# An antibody Fv against a minor tail protein

A tyrosine on a strand of the target, a minor tail protein, lies where the heavy and light chains of the starting antibody both reach it. Elsewhere, the site mixes hydrophobic side chains with acidic ones.

Target sequence, possibly one domain of the protein: MKFSGDYLYRARVVAYPEGSHHDVDYGGEIHTEPVPGWRPPGWRPEGNYIDIMNTDEFVWPVTNQVYASRTTAKKRADLLESFGATAVVERSSRIEWPEEAAS

Starting Fv: VH: QVQLQESGGGLVNLGGSMTLSCVASGFTFSTYLMSWVRQTPEKTLELVAAINRSGKFTYYPDTLKGRVTISRDNAKKTLYLQMSSLNFEDTALYYCARALSWHSPMDYWGQGTTVTVSS VL: DIELTQSPPSLPVSLGDQVSISCRSSQSLDHEDVEIQLHWYLQKPGQSPKLVIYKVPYRFSGVPDRFSGSGSGTDFTLKISRVAAEDLGLYFCSQNMGKSFTFGSGTKLEIK

Computed backbone of the complex, before any changes:
Amino acid sequence: MKFSGDYLYRARVVAYPEGSHHDVDYGGEIHTEPVPGWRPPGWRPEGNYIDIMNTDEFVWPVTNQVYASRTTAKKRADLLESFGATAVVERSSRIEWPEEAAS
Amino acid sequence: QVQLQESGGGLVNLGGSMTLSCVASGFTFSTYLMSWVRQTPEKTLELVAAINRSGKFTYYPDTLKGRVTISRDNAKKTLYLQMSSLNFEDTALYYCARALSWHSPMDYWGQGTTVTVSS
Amino acid sequence: DIELTQSPPSLPVSLGDQVSISCRSSQSLDHEDVEIQLHWYLQKPGQSPKLVIYKVPYRFSGVPDRFSGSGSGTDFTLKISRVAAEDLGLYFCSQNMGKSFTFGSGTKLEIK
């Protein structure tokens, strides 16, 4: 991945829809996970979703990717909001590159 | 305490059929994806079949399609595997395993049941 | 199918050693819509596989912090900083991106 700007961007979910998640015990550690079978109202797998995702169930888009473009992160946040989440775009601190040596 | 107990293994004839069962306890069986994974004598692991929590969606490797059927009975908390046209390469230790979903690890495996194909 | 190749296939060690096990996938496991599904299992002699690392780099509950998983794309590493007797056995990586669940070729961790 090539990063050409001074910042990285990500989508972060501020809130998921009520009832969409529950706590699950992963061997003594509590994690918040999607409720099995939950889907946004009216959602159904369309196009090649089943081929890509290997399931007919709703899967929330990932939120742990970083992007070089604010526009790309915004598209991810908008996608999350189309499913009922509240999301924001976050910007990293400034990326600092080592100074190029004079050669 | 999560338990998965496989049964139905044993000696089977070349070209024969088998039915394996896995009885679950200690968790809400109906909310988990279930799978059968086999371990060959060479210790290689291979997914044999998987089935989502409702039983609506199943997966089989291309090499096993047509002779393998996975099914589940959520009321009995039991997972099943039917295989036909058995060959020597089907000799393995067969595990059942659970996962929260298609995109989750197999976090509990049973003890396995051994199937040996002989002539 | 996505093939996973582990190296080395056998790793003789002394207790207390630091070791690394490699898992390489035939395709990138990075995905826009799916959390990475690269997991590590330990199968001790006579036992079924047990989850060690899930969705790299997360440790499963009860797994000591001497275990760490790392990597992305096609290259993944399991490190054990101070091998203990209970760490000996057969290690598998696995992936379940998309339509397939596949397992690595295996790495046997054993005493010299």

Nothing here is measured experimentally: all structures and binding effects are computational predictions. Numbering is sequential along each chain, and residues labelled heavy or light belong to the antibody. The tyrosine is target Y26. Each mutant is compared with its parent, the best design so far. Mutations arrive in groups, so any single mutation's role is an inference.

## The heavy-chain loops and their neighbours

Heavy R53N + heavy L100V + light H31I changes three contacting residues. Heavy R53 lies against target P36 and forms a salt bridge with target E57, heavy L100 meets target V24 and Y26, and the light H31 backbone hydrogen-bonds to target Q65. Applied to the parent, the set is predicted to disfavor binding. No reliable pose emerges, but losing a charge pair and shortening a hydrophobic side chain are plausible costs.

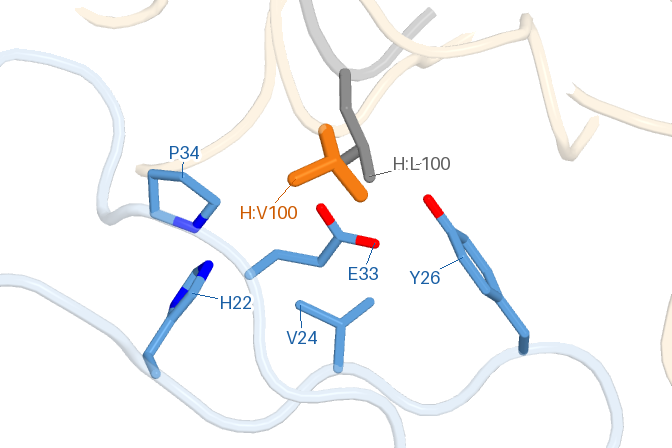
Heavy L100V is shown with the old side chain gray, the new one orange, and target residues including V24, Y26 and E33 blue. Here and below, any dashes link polar atoms that lie close in one sampled model; the text follows the consensus of the predictions, so the two can differ.

In heavy T31D + heavy F57Y + light Y58N, the outgoing threonine grazes target P36, the phenylalanine rests on target I50, and the tyrosine has no lasting contact. After these mutations, the Fv is expected to bind tighter, and it becomes the parent. Heavy D31 settles against target P36 and heavy Y57 against target D56, while heavy Y59 engages target N54. Salt bridges to target D51 and D56 disappear. The added hydroxyl may suit this polar patch.

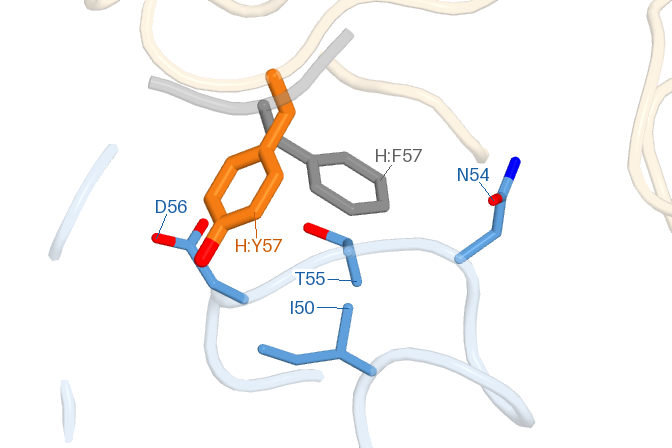
Heavy F57Y is shown beside target I50, N54, T55 and D56.

Heavy R53V + light Y54F + light F60M replaces the arginine paired with target E57 and two rings resting on target Y26. Light Y54 also hydrogen-bonds to target H31, and light F60 touches target G27. The predicted call is greatly reduced binding. The pose is uncertain, though removing a charge, a hydroxyl and a ring could weaken separate patches at once.

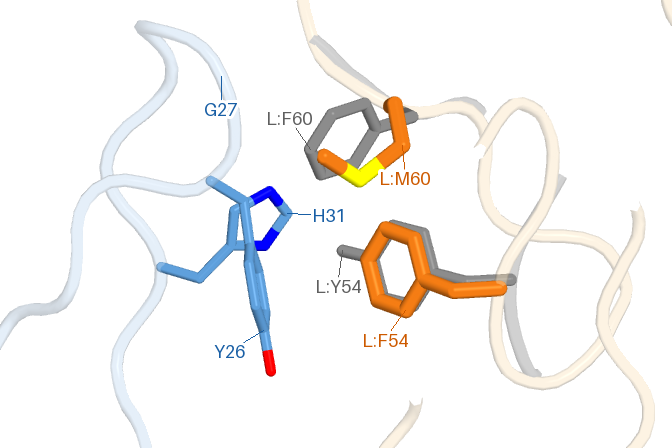
Light Y54F + light F60M is shown with target Y26, G27 and H31.

Heavy H103F + heavy S104M + light H31M makes three positions more hydrophobic. Heavy H103 touches target M53 and hydrogen-bonds to its backbone, heavy S104 has no regular partner, and light H31 brushes target V62 and Q65. Applied to the parent, this disfavors binding in the model. No dependable structure results; one possible cost is that phenylalanine cannot supply histidine's hydrogen bond.

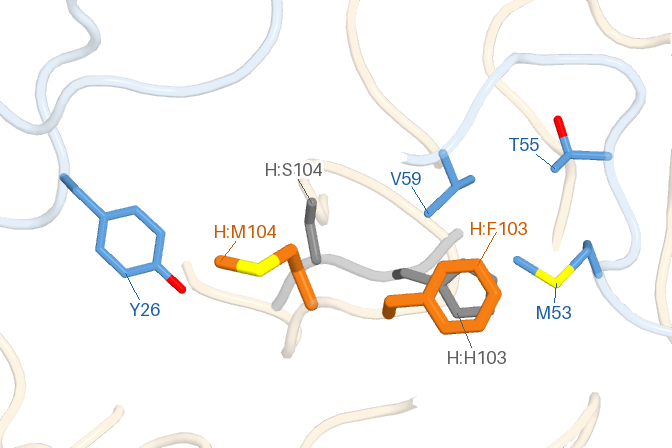
Heavy H103F + heavy S104M is shown with target Y26, M53, T55 and V59.

## Light CDR-L2 and target Y26

Heavy D31S + light H31N + light F60A alters, respectively, a contact with target P36, a faint one with target V62 and Q65, and packing against target Y26 and G27. Afterward, the Fv is expected to bind much more loosely. Its placement is unreliable, but alanine probably leaves bare the surface that the ring covers.

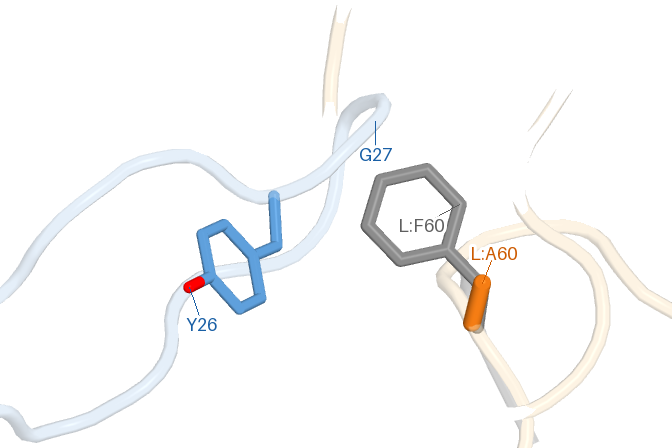
Light F60A, laid onto the parent's pose, is shown with target Y26 and G27.

Heavy D31T + heavy Y57F + light F60A pairs the same truncation with reversions of the residues touching target P36 and D56. The prediction is sharply reduced binding, again without a trustworthy pose. The shared light F60A is a suspect, although the reversions may also contribute.

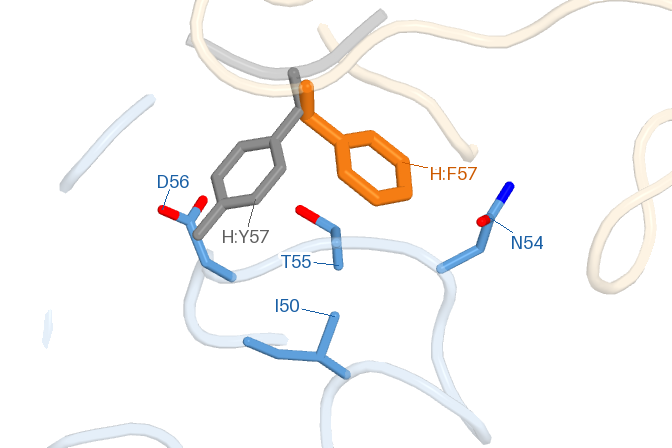
Heavy Y57F is shown near target I50, N54, T55 and D56.

In heavy D107E + light D33Y + light F60Y, the outgoing heavy D107 and light F60 both meet target Y26, while light D33 rests on target M53. Applied to the parent, the combination is computed to strongly disfavor binding. With no reliable contacts to inspect, the cause is unresolved; larger side chains might crowd target Y26.

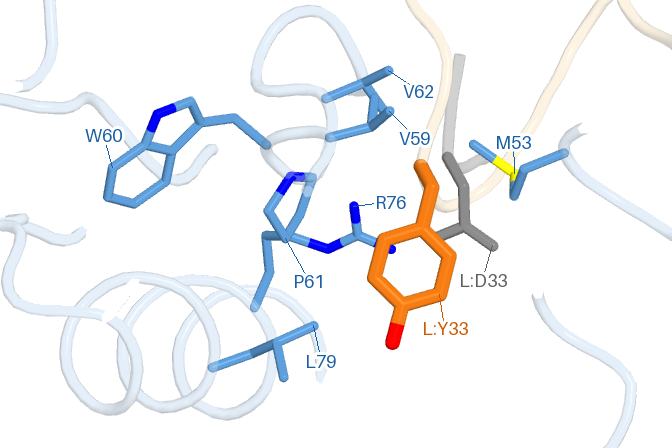
Light D33Y is shown with target residues including M53, V59, W60, P61 and R76.

## CDR-H3, CDR-L3 and the surrounding contacts

Heavy D107Y + light V34L + light G98L enlarges residues that respectively touch target Y26, touch target M53 and graze target N54. After these mutations, the Fv is predicted to bind much tighter, and it becomes the parent. Heavy Y107 lies against target Y26 and light L98 reaches target I52, whereas light L34 only skims target M53 and V62. Heavy K56 regains its salt bridge to target D56, and heavy Y57 extends over target N54 and T55. Ring-to-ring packing and added hydrophobic burial are likely contributors.

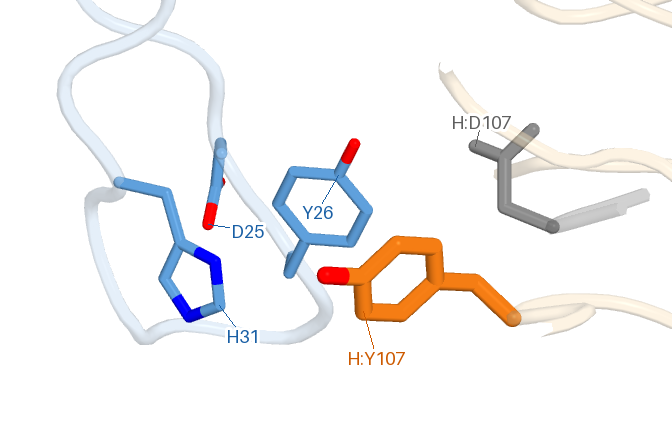
Heavy D107Y is shown beside target D25, Y26 and H31.

Next is heavy Y32M + heavy Y57H + light S61N. Heavy Y32 grazes target V24 and Y26, heavy Y57 covers target I50 and N54 through D56, and light S61 hydrogen-bonds with target Y26, G27 and E29. The predicted call is much weaker binding. The pose shifts: heavy M32 has no stable contact, heavy H57 only hydrogen-bonds to target D56, and light N61 touches target G27 and E29, bonding only to the former. Lost packing and the broken heavy K56 salt bridge may explain the drop.

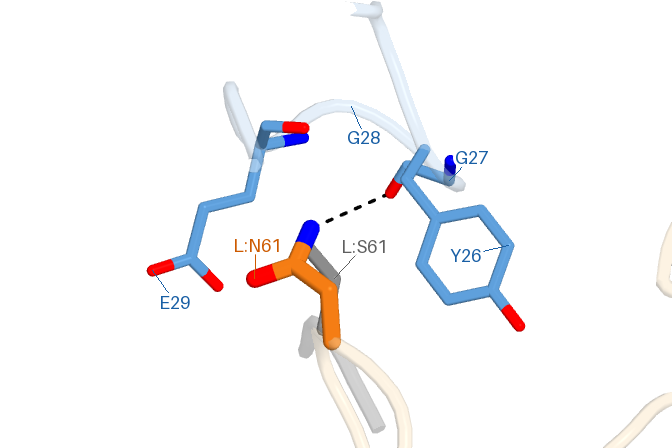
Light S61N is shown along target Y26, G27, G28 and E29.

Heavy Y57F + heavy Y107D + light L98G reverts the residues covering the target's N54 patch, Y26 and I52. Applied to the parent, it strongly disfavors binding in the model. Heavy F57 keeps only target D56, heavy D107 still meets target Y26, and light G98 loses target I52. Light L34 remains, so it seems unable to sustain the earlier gain alone.

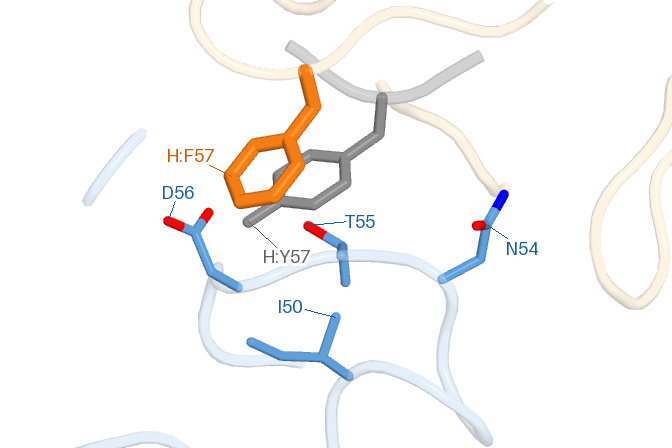
Heavy Y57F is shown with target I50, N54, T55 and D56.

Heavy D31E + heavy R53F + light L98I changes both partners of target P36, including the arginine paired with target E57, and the leucine on target I52. Afterward, the Fv is expected to bind more loosely. Heavy E31 only brushes target H22 and P36, heavy F53 covers target P36, G37 and E57, and light I98 meets target I52 and M53. The new packing apparently cannot offset losing the salt bridge and heavy W102's hold on target N54.

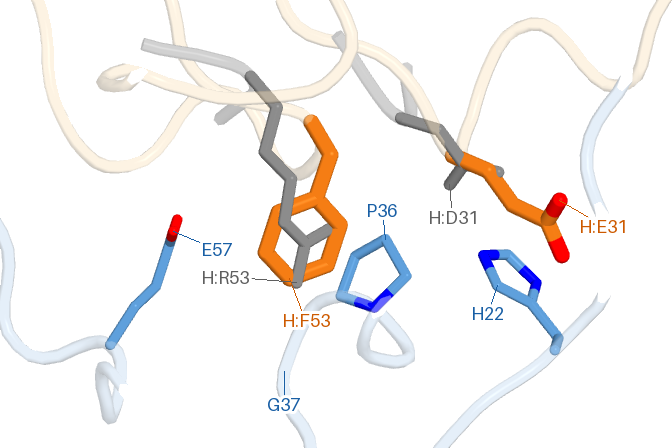
Heavy R53F + heavy D31E is shown with target H22, P36, G37 and E57.

Heavy Y32K + heavy Y107D + light F60L removes three rings around target Y26, the first grazing it and the others packed against it. The computed call is greatly reduced binding. None of the replacements holds a steady contact, and heavy Y108 also leaves target Y26, suggesting that these aromatics work as a cluster.

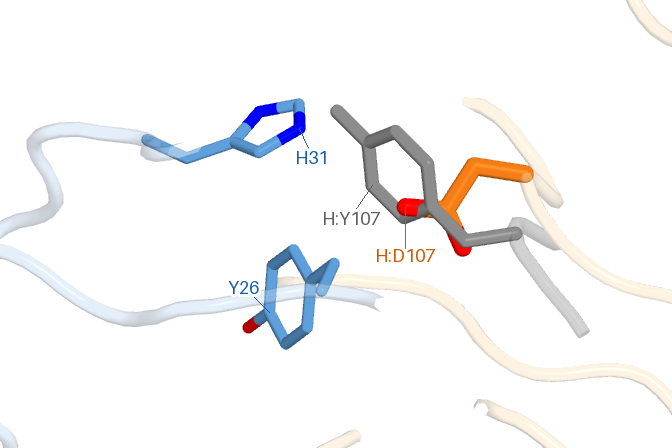
Heavy Y107D is shown near target Y26 and H31.

Heavy R98L + heavy Y107S + heavy Y108S replaces an arginine that skims target Y26 and two tyrosines pressed against it. Applied to the parent, this is predicted to disfavor binding heavily. No pose is convincing, but serines are probably too small to enclose the target ring.

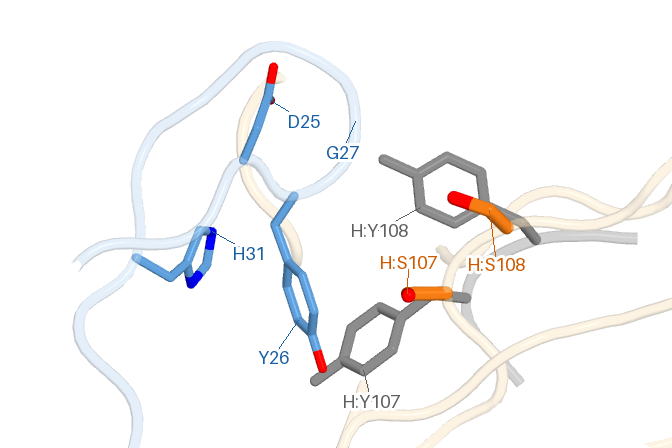
Heavy Y107S + heavy Y108S is shown with target D25, Y26, G27 and H31.

Heavy Y32V + heavy Y107L + light L34W changes a marginal and a close partner of target Y26, plus the leucine brushing target M53 and V62. After these mutations, the modelled Fv binds far more loosely. Light W34 spreads over target M53, V59 and P61, and heavy L107 still touches target Y26, but heavy V32 is disengaged and heavy Y108 slips off that ring. Aliphatic side chains may substitute poorly for the aromatics here.

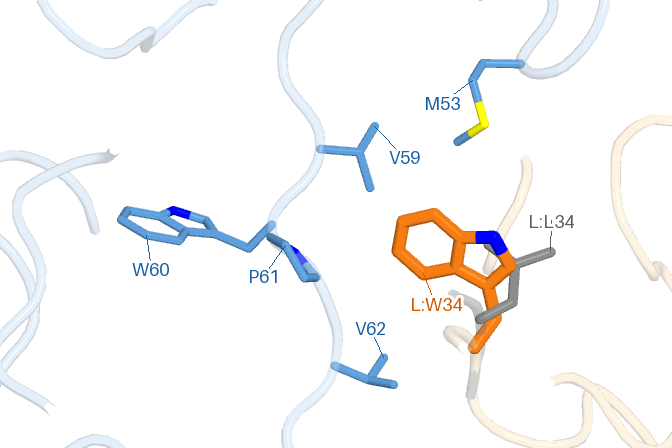
Light L34W is shown against target M53, V59, W60, P61 and V62.

In heavy L100D + heavy Y108H + light K99R, the old leucine rests on target E33, the tyrosine meets target Y26, and the lysine hydrogen-bonds to the target D51 backbone. The prediction is much weaker binding. Without a reliable pose, repulsion between heavy D100 and target E33 is only a reasonable guess.

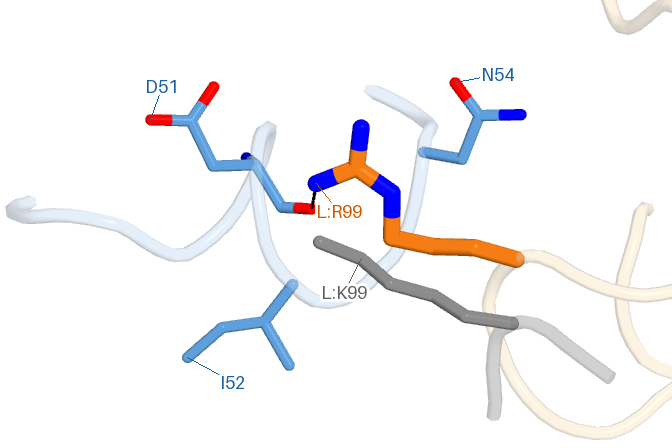
Light K99R is shown near target D51, I52 and N54.

## Light CDR-L1 and the rim

Heavy N52D + light D30E + light D33Y changes two residues without lasting contacts and light D33, which in this parent forms a salt bridge with target R76. Applied to the parent, the set is predicted to favor binding, and it is carried forward. Heavy D52 and light E30 stay uninvolved. Light Y33 lies across target M53, V59, W60 and P61, hydrogen-bonds to the target V59 backbone, and pairs backbone to backbone with target V62. This plausibly outweighs the lost salt bridge. Light D33Y also appears in an earlier losing mutant, where its companions or the different parent may be responsible.

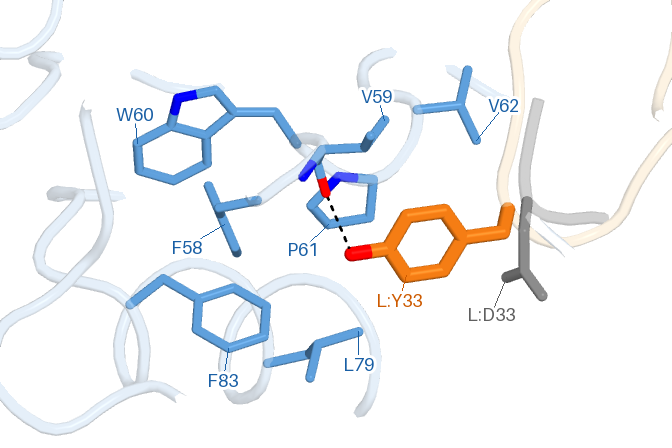
Light D33Y is shown with target F58 through V62, L79 and F83.

Heavy S54N + light H31F + light P57S replaces a serine and a proline without steady partners, and the histidine whose backbone bonds to target Q65. Afterward, the Fv is expected to bind about as before, so the parent stays. Heavy N54 grazes target E57, and light S57 remains free. Light F31 gains target I52 as light L98 loses it, perhaps an even trade.

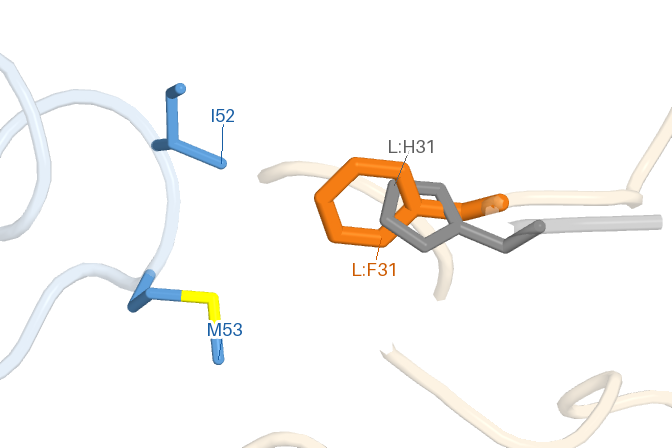
Light H31F is shown beside target I52 and M53.

## The whole interface

The best design carries heavy T31D + N52D + F57Y + D107Y and light D30E + D33Y + V34L + Y58N + G98L. It is predicted to bind far better than the start, with a confidently modelled interface.

Final Fv: VH: QVQLQESGGGLVNLGGSMTLSCVASGFTFSDYLMSWVRQTPEKTLELVAAIDRSGKYTYYPDTLKGRVTISRDNAKKTLYLQMSSLNFEDTALYYCARALSWHSPMYYWGQGTTVTVSS VL: DIELTQSPPSLPVSLGDQVSISCRSSQSLEHEYLEIQLHWYLQKPGQSPKLVIYKVPNRFSGVPDRFSGSGSGTDFTLKISRVAAEDLGLYFCSQNMLKSFTFGSGTKLEIK

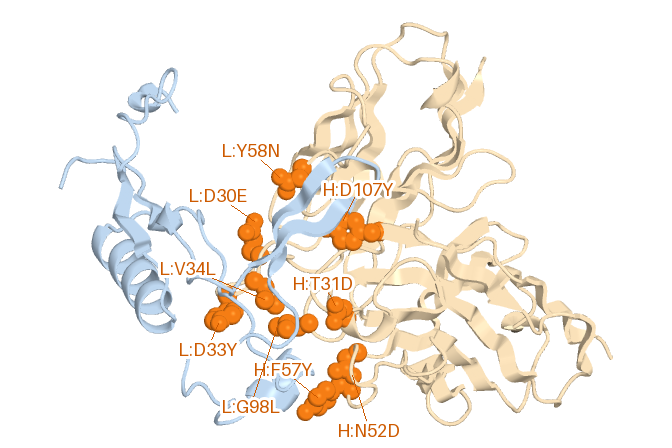
The final complex is shown with the target pale blue, the antibody pale orange, and side chains differing from the start as orange spheres.

The predictions favor aromatic rings around target Y26, supplied by heavy Y107, heavy Y108 and light F60. Every mutant replacing one fares much worse, even with tyrosine at light 60, though always alongside other mutations. They also favor hydrophobic cover for target I52 from light L98, and a tyrosine at light 33 that combines packing on target M53 and V59 through P61 with backbone hydrogen bonds.

Along the target's polar N54 to E57 loop, the favored arrangement has heavy Y57 and W102 providing broad contact while positively charged heavy K56 and R53 pair with the acids. The predictions argue against shrinking the aromatic side chains, trading heavy R53 for a neutral residue or, more tentatively, placing an acid at heavy 100 beside target E33.